Shaping a nanobody against a SUKH-3 immunity protein

The target is a SUKH-3 immunity protein from Actinophytocola xinjiangensis: MSGRLAIMPKSYSATLQKLCIMGTRWMMTERLAVRALLEANWSPDRRVDIVEDLNAFRIDGFPVFPVVVDFLQRYSGIVIHFDRAGYRDVLSFSGKGAGGAIEADRVEIYSRRAGVLLAPVGEAYGGHLILMIGEDGSWYGGYDNEFGSLGGNFLDALENLILVEGFVQRL

The starting binder is a 117-residue nanobody: QVQLAESGGGLVQPGGSLRLSCSASGGDSILYVMGWYRQAPGKQRELVASILLFFGGPTNYADSVKGRFTISRDNVEKRVYLEMNNLKPEDTAVYYCNAKTKDGSYWGQGTQVTVSS

Computed backbone of the complex, before any changes:
């Protein structure tokens, strides 16, 4: 009984255990993309300083639009680990990082092929696939001449990338 | 460090077929892209075909080989193939396997393909 004084009251302890079980079950029923984000220590109220990202975009010649600003403020610096093909791979989000991995001329070509203004915000598969967000919130991936849509929104694109399902549409 | 070994080259008549194979070994590096390049005497090395080792294996081909060459991979092993059909004298070159990891590109030593009557 004395060990219980270092632990919350019995009813409070039972409530915390119930909340923990409910929280675990809640996470297990969340869609894959949300679980991956939570495992990467992301939270819905996350907000980060993106001055370095925006400075890199200005220097490198990438467009800045409200959608990419909102995305970077919530997700820049997030690294997601996932399993594929028998090994652990990574996805990362960073305006400075992704922008440094691709030239603005290449992204302009992709933008014309997609019909929407794009900005680089992430990398996947060893940095060989550059992840881009469109002015309308749509998602794209590029590697040299290979280019295509990844999904109409972030969570769909993130699940596609983790499941390695491929381009929704090659463009 | 990744090591690449090509095989399957040789002498063949115009209209003939060859199958090149490339196996990757060494290191624990994840392979993301594999492909075939070729270099004829006095010319620059050029892409022939590539295959992404993600997204279900999208392929890309040089215009000069589309419809005649097929790149494929072994799903279990780090190995790619180049099936070359309807070979022409202008396909004569040293063919190099290439593999891309997180850290860079690796090249094989090359295998000679000669198309001559």
């Amino acid at each position: 009984m004395s060990g219980r004084l270092a632990i919350m009251p019995k009813s409070y302890s039972a409530t915390l255990q119930k909340l923990c079980i409910m929280g675990t079950r809640w996470m297990m029923t969340e869609r894959l993309a949300v679980r991956a984000l939570l495992e990467a220590n992301w939270s819905p109220d996350r907000r980060v300083d993106i001055v370095e990202d925006l400075n890199a975009f200005r220097i490198d010649g990438f467009p800045v639009f409200p959608v990419v600003v909102d995305f970077l403020q919530r997700y820049s610096g997030i690294v997601i680990h996932f399993d594929r093909a028998g090994y652990r791979d990574v996805l990362s989000f960073s305006g400075k990082g992704a922008g440094g991995a691709i030239e603005a001329d290449r992204v302009e070509i992709y933008s014309r092929r997609a019909g929407v203004l794009l900005a680089p915000v992430g990398e996947a598969y060893g940095g060989h696939l550059i992840l881009m967000i469109g002015e309308d919130g749509s998602w794209y991936g590029g590697y040299d001449n290979e280019f295509g849509s990844l999904g109409g929104n972030f969570l769909d694109a993130l699940e596609n990338l983790i499941l390695v399902e491929g381009f929704v549409q090659r463009l | 460090q990744v090591q690449l070994a090509e095989s399957g080259g040789g002498l063949v008549q115009p209209g003939g077929s060859l199958r090149l194979s490339c196996s990757a070994s060494g290191g624990d590096s994840i392979l993301y892209v594999m492909g075939w390049y070729r270099q004829a005497p006095g010319k620059q090395r050029e892409l022939v075909a590539s295959i992404l080792l993600f997204f279900g294996g999208p392929t890309n081909y040089a215009d000069s080989v589309k419809g005649r060459f097929t790149i494929s991979r072994d799903n279990v092993e780090k190995r790619v193939y180049l099936e070359m059909n309807n070979l022409k004298p202008e396909d004569t070159a040293v063919y190099y396997c290439n593999a891309k990891t997180k850290d860079g590109s690796y090249w094989g030593q090359g295998t000679q393909v000669t198309v001559s009557s």

Numbering runs sequentially along each chain, not by an antibody scheme. Every structure and binding change here is computed by a prediction model, not measured.

The site combines the target's strands and loops with a bit of helix. The nanobody's CDR1 sits near target Tyr87, Asp89 and His128, and CDR3 touches Gly126 and His128. CDR2 lies over Tyr143 and a largely hydrophobic patch that includes Leu129, Leu161 and Phe167. Each step tests a mutation against the working design, the best so far.

K102S has no real effect on predicted binding. The CDR3 lysine rests against target Gly126, while serine makes no steady contact. Binder Thr101 loses a backbone hydrogen bond to target His128 as binder Phe54 gains contact with it, and the working design keeps its lysine.

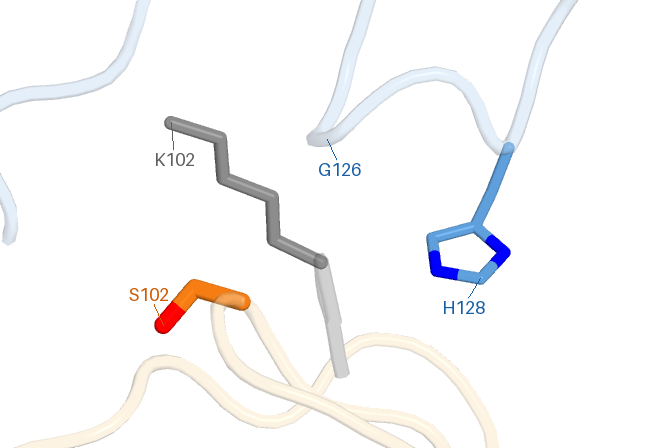
K102S near target Gly126 and His128, with the old side chain gray, the new one orange and target residues blue. Only one of the repeated predictions is pictured each time, with dashes for its possible hydrogen bonds; a bond that most other predictions lack is treated as absent in the text.

Modeling suggests that, upon F54Y, the binder loses affinity. Phe54 in CDR2 lies against target Tyr125 and Leu129, but with tyrosine the model cannot place the binder reliably. The added hydroxyl may be awkward in these greasy surroundings.

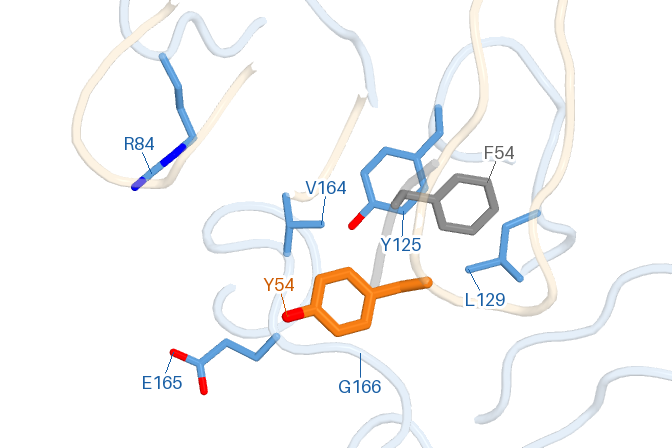
F54Y beside target Arg84, Tyr125 and Leu129.

The way I see it, P58L is a loss for predicted binding. Pro58 in CDR2 only grazes target Glu146 and Arg170, and the leucine variant has no dependable pose. Contacts that faint don't explain the drop.

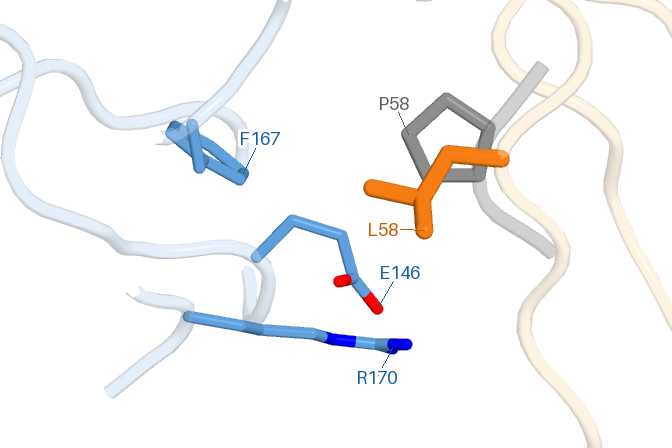
P58L with target Glu146, Phe167 and Arg170.

Given L53I, the model expects diminished binding. Leu53 in CDR2 just brushes target Arg84, yet its isomer leaves the docking uncertain. Isoleucine branches closer to the backbone, which could disturb the loop's shape.

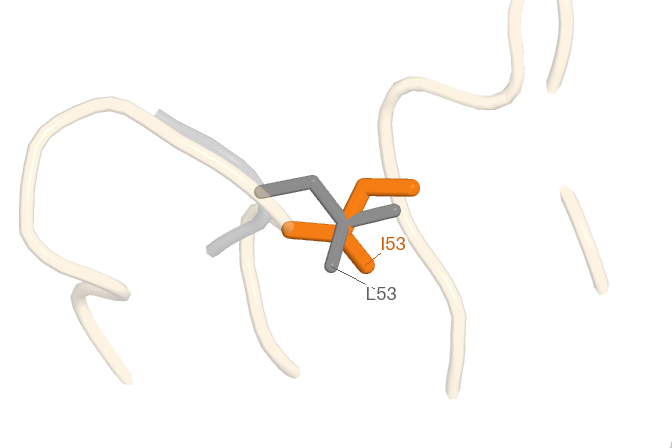
L53I, with no target residue close enough to draw.

What L52M produces is weaker predicted binding. Leu52 in CDR2 presses against target Tyr143 and Glu146. Methionine is also hydrophobic, but longer and more flexible, and it yields no settled pose. Leucine's compact shape probably matters.

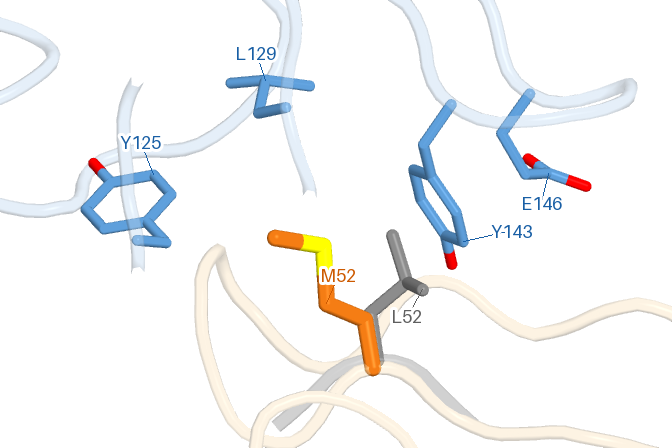
L52M among target Tyr125, Leu129, Tyr143 and Glu146.

The L53V variant's engagement with the target likely fades. Valine, like isoleucine, branches at its first side-chain carbon, and the binder's placement again becomes unclear. Since Leu53 hardly meets the target, I suspect it supports the loop.

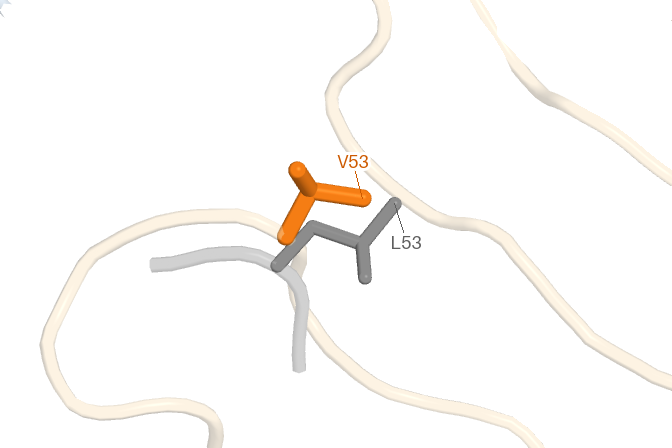
L53V, with no target residue within drawing range.

L52E weakens predicted binding, leaving no trustworthy pose. It puts a negative charge where leucine meets target Tyr143 and the acidic Glu146. Repulsion may contribute, though the methionine result suggests that shape counts too.

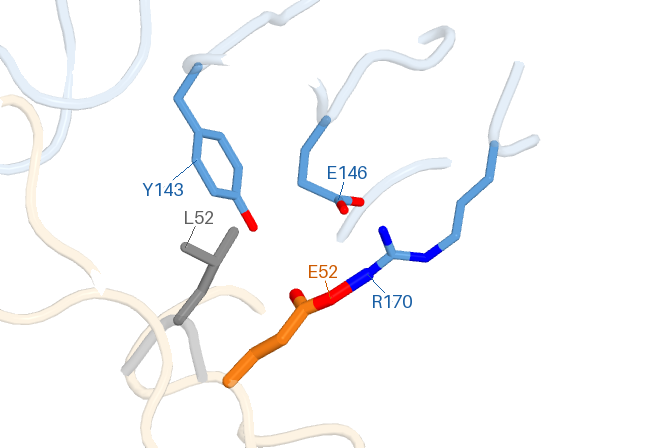
L52E near target Tyr143, Glu146 and Arg170.

With F55S, modeling suggests that the binder loses affinity. Phe55 in CDR2 nestles among target Tyr125, Leu129, Leu150, Leu161, Val164, Gly166 and Phe167. A small, polar serine presumably cannot fill that hollow, and no convincing complex emerges.

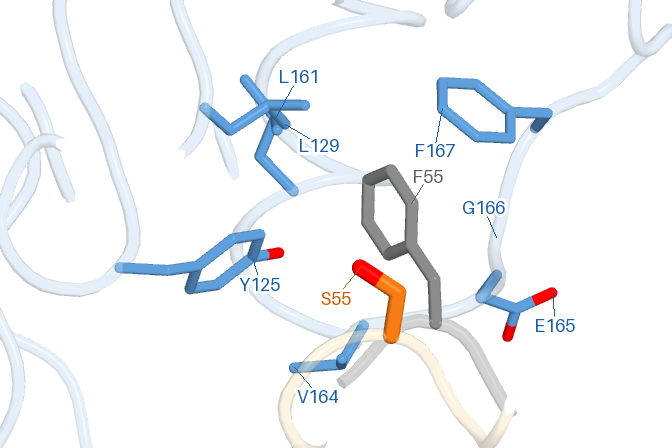
F55S laid onto the working design's pose, with target Tyr125, Leu129, Leu161 and Phe167.

As I read it, F54P is a gain for predicted binding. Proline keeps the contact with target Tyr125 and trades Leu129 for Arg84. Elsewhere, binder Ser50 gains a hydrogen bond to target Tyr143, binder Val33 meets target His128, and binder Pro58 settles against target Glu146. Binder Tyr32 gives up its hydrogen bond to the target's Gly126 backbone. Proline restricts the backbone, so it may hold CDR2 in a better-fitting shape. F54P joins the working design.

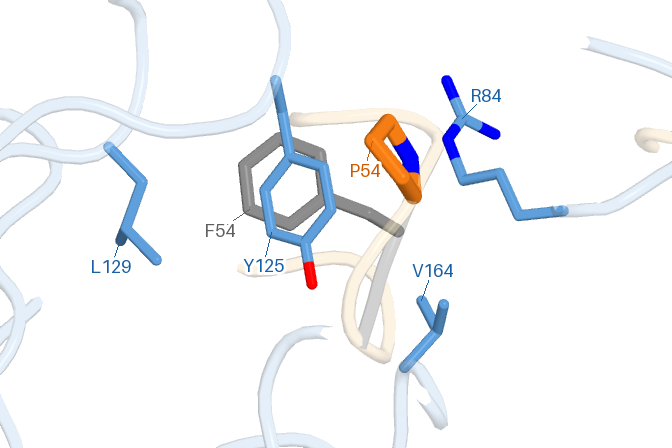
F54P with target Arg84, Tyr125, Leu129 and Val164.

Given G57F, the model expects poorer binding. Gly57 in CDR2 has no steady target contact, and with phenylalanine the pose becomes doubtful. The loop may need glycine's backbone freedom, or lack room for a ring.

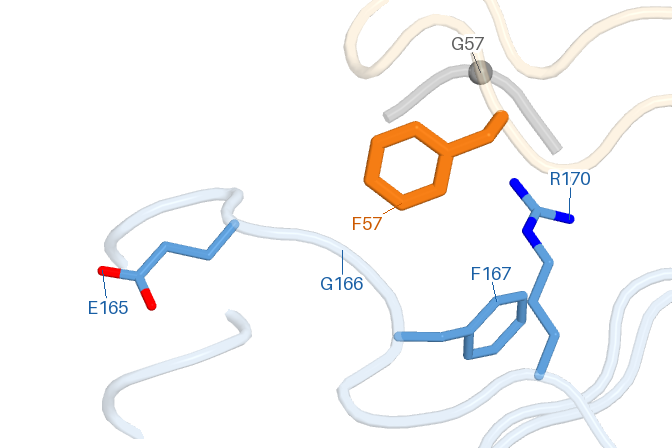
G57F laid onto the working design's pose, near target Glu165, Gly166, Phe167 and Arg170.

What K102S produces, now alongside Pro54, is tighter predicted binding. In this background neither lysine nor serine touches the target steadily, so contacts don't account for the gain. The once-neutral mutation is carried forward.

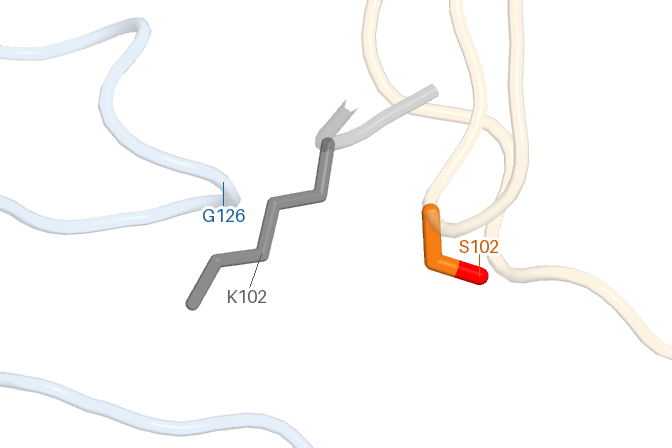
K102S near target Gly126.

The Y32L variant's engagement with the target likely fades sharply. Tyr32 in CDR1 hydrogen-bonds to target Asp89 and lies against that residue, Tyr125, Gly126 and His128. Leucine offers neither the hydroxyl nor the flat ring, and the model finds no reliable placement.

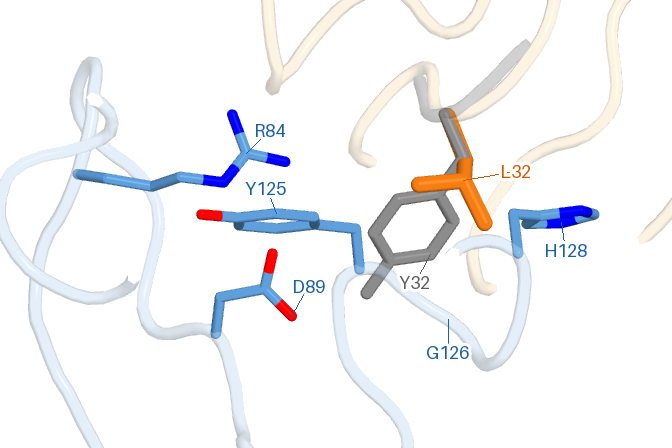
Y32L laid onto the working design's pose, with target Asp89, Tyr125, Gly126 and His128.

F55K greatly weakens predicted binding. It swaps the ring held among target Leu129, Leu150, Leu161 and Phe167 for a charged chain, and no clear pose survives. Together with serine, this suggests the hollow needs hydrophobic bulk.

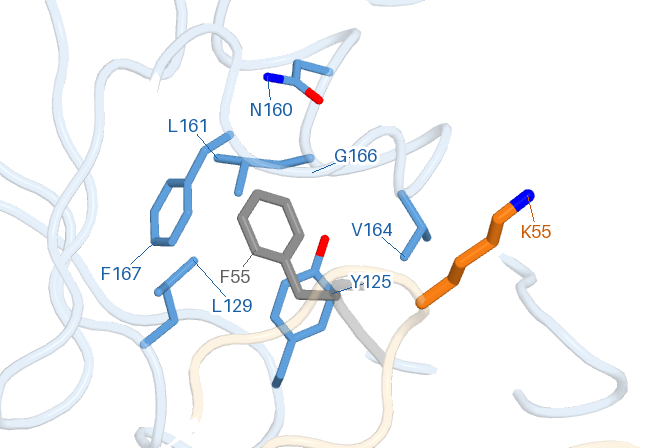
F55K laid onto the working design's pose, among target Tyr125, Leu129, Leu161 and Phe167.

Modeling suggests that, upon G56R, the binder retains about the same affinity. Gly56 in CDR2 only skims target Arg170. Arginine reaches target Glu165 and Gly166 and hydrogen-bonds to the Glu165 backbone, while binder Val33 picks up target Tyr143. The extra contacts bring no net benefit, perhaps because pinning a flexible side chain has a cost. Glycine stays.

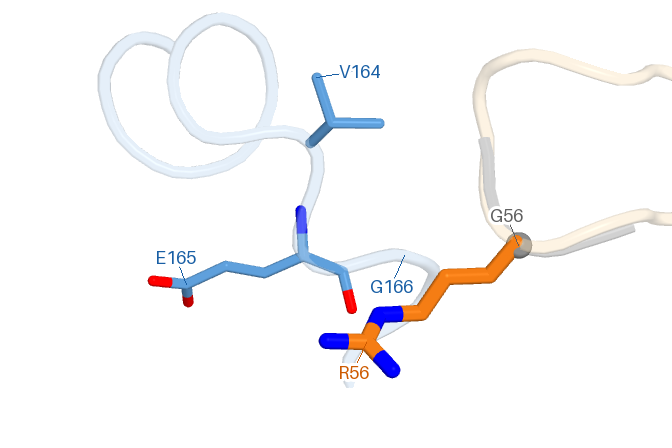
G56R beside target Val164, Glu165 and Gly166.

To my eye, P58L on the current working design is a large gain for predicted binding. Pro58 by now sits against target Tyr143, Glu146 and Phe167, and leucine keeps all of these partners. Binder Thr59 gains a hydrogen bond to target Glu146, while binder Leu52 lets go of target Tyr125 and Leu129. Leucine may cover the aromatic surface better now that the position is in firm contact. That seating appears with F54P, although K102S also separates this attempt from the earlier one. Leu58 is kept.

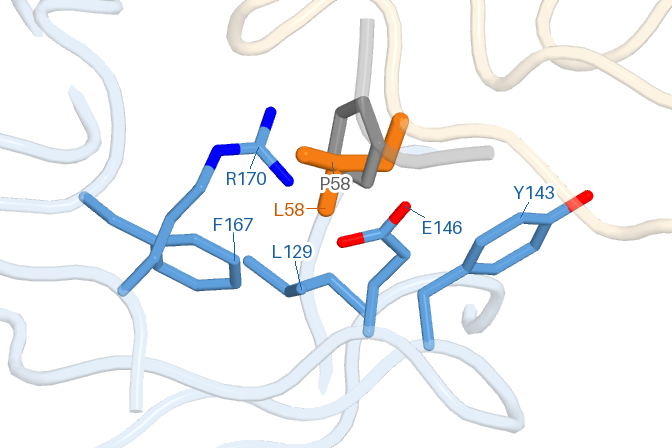
P58L with target Leu129, Tyr143, Glu146, Phe167 and Arg170.

Given Y32V, the model expects much diminished binding. Valine still touches target Tyr125 and His128, but loses Gly126 and Asp89, hydrogen bond included. Binder Ile30 also leaves target Asp89, and binder Lys100 leaves target His128. As with leucine, hydrophobicity alone seems a poor substitute for tyrosine's reach and hydroxyl.

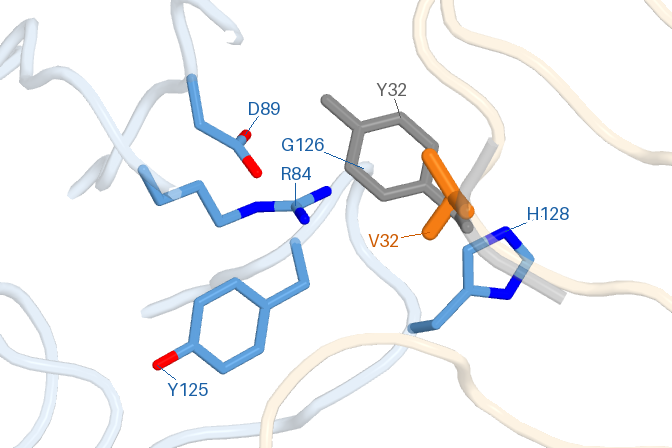
Y32V with target Asp89, Tyr125, Gly126 and His128.

What V33L produces is weaker predicted binding. Val33 in CDR1 touches target His128, and leucine adds Tyr143, but the hydrogen bond from binder Thr59 to target Glu146 disappears. The larger side chain may nudge CDR2 out of place.

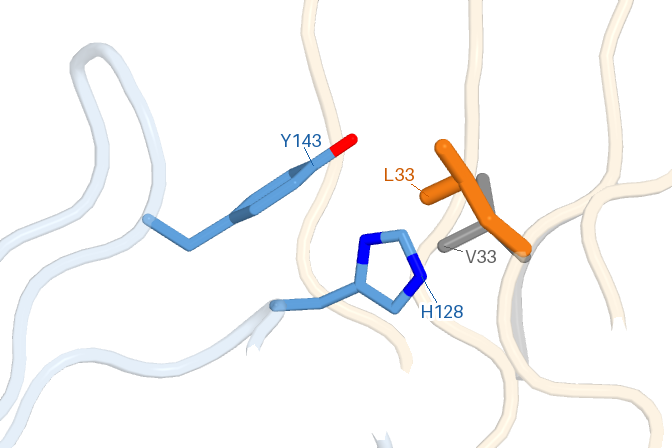
V33L beside target His128 and Tyr143.

The L58Q variant's engagement with the target likely falls steeply. Glutamine puts a polar amide where leucine covers target Tyr143, Glu146 and Phe167, and the complex can no longer be modeled with confidence. The flanking aromatic rings probably favor a nonpolar partner.

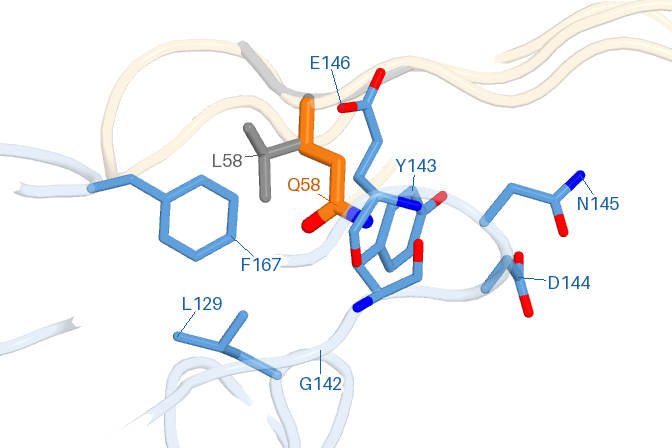
L58Q laid onto the working design's pose, near target Tyr143, Glu146 and Phe167.

The best design overall is F54P/P58L/K102S, with a confidently modeled interface and far better predicted binding than the start: QVQLAESGGGLVQPGGSLRLSCSASGGDSILYVMGWYRQAPGKQRELVASILLPFGGLTNYADSVKGRFTISRDNVEKRVYLEMNNLKPEDTAVYYCNAKTSDGSYWGQGTQVTVSS

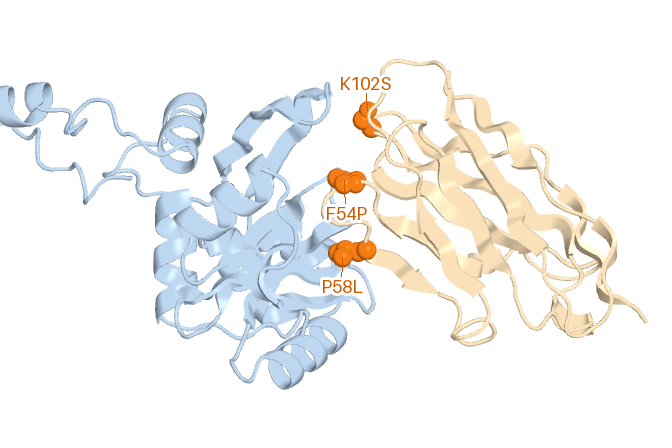
The final complex, with the target pale blue, the binder pale orange and the side chains that differ from the start as orange spheres.

So what does this target want? The predictions favor two anchors on the binder: a large hydrophobic ring at 55, in the hollow around target Leu129, Leu161 and Phe167, and a tyrosine at 32 that hydrogen-bonds to target Asp89. They also favor leucines at 52 and 58 against target Tyr143, a small valine at 33 by target His128, and proline at 54. Leu58 helps only in the background carrying Pro54 and Ser102, and Ser102 helps only with Pro54 present, so a rejected mutation can deserve a retest. Around this core, binder Ser50, Thr59 and Asn60 hydrogen-bond to target Tyr143, Glu146 and Asp144, respectively.

The predictions argue against polar or charged side chains at 52, 55 and 58, methionine at 52, aliphatic replacements at 32, tyrosine at 54 and extra bulk at 33. Leu53 and Gly57 are best left alone even though they scarcely meet the target, while position 56 tolerates arginine without benefit.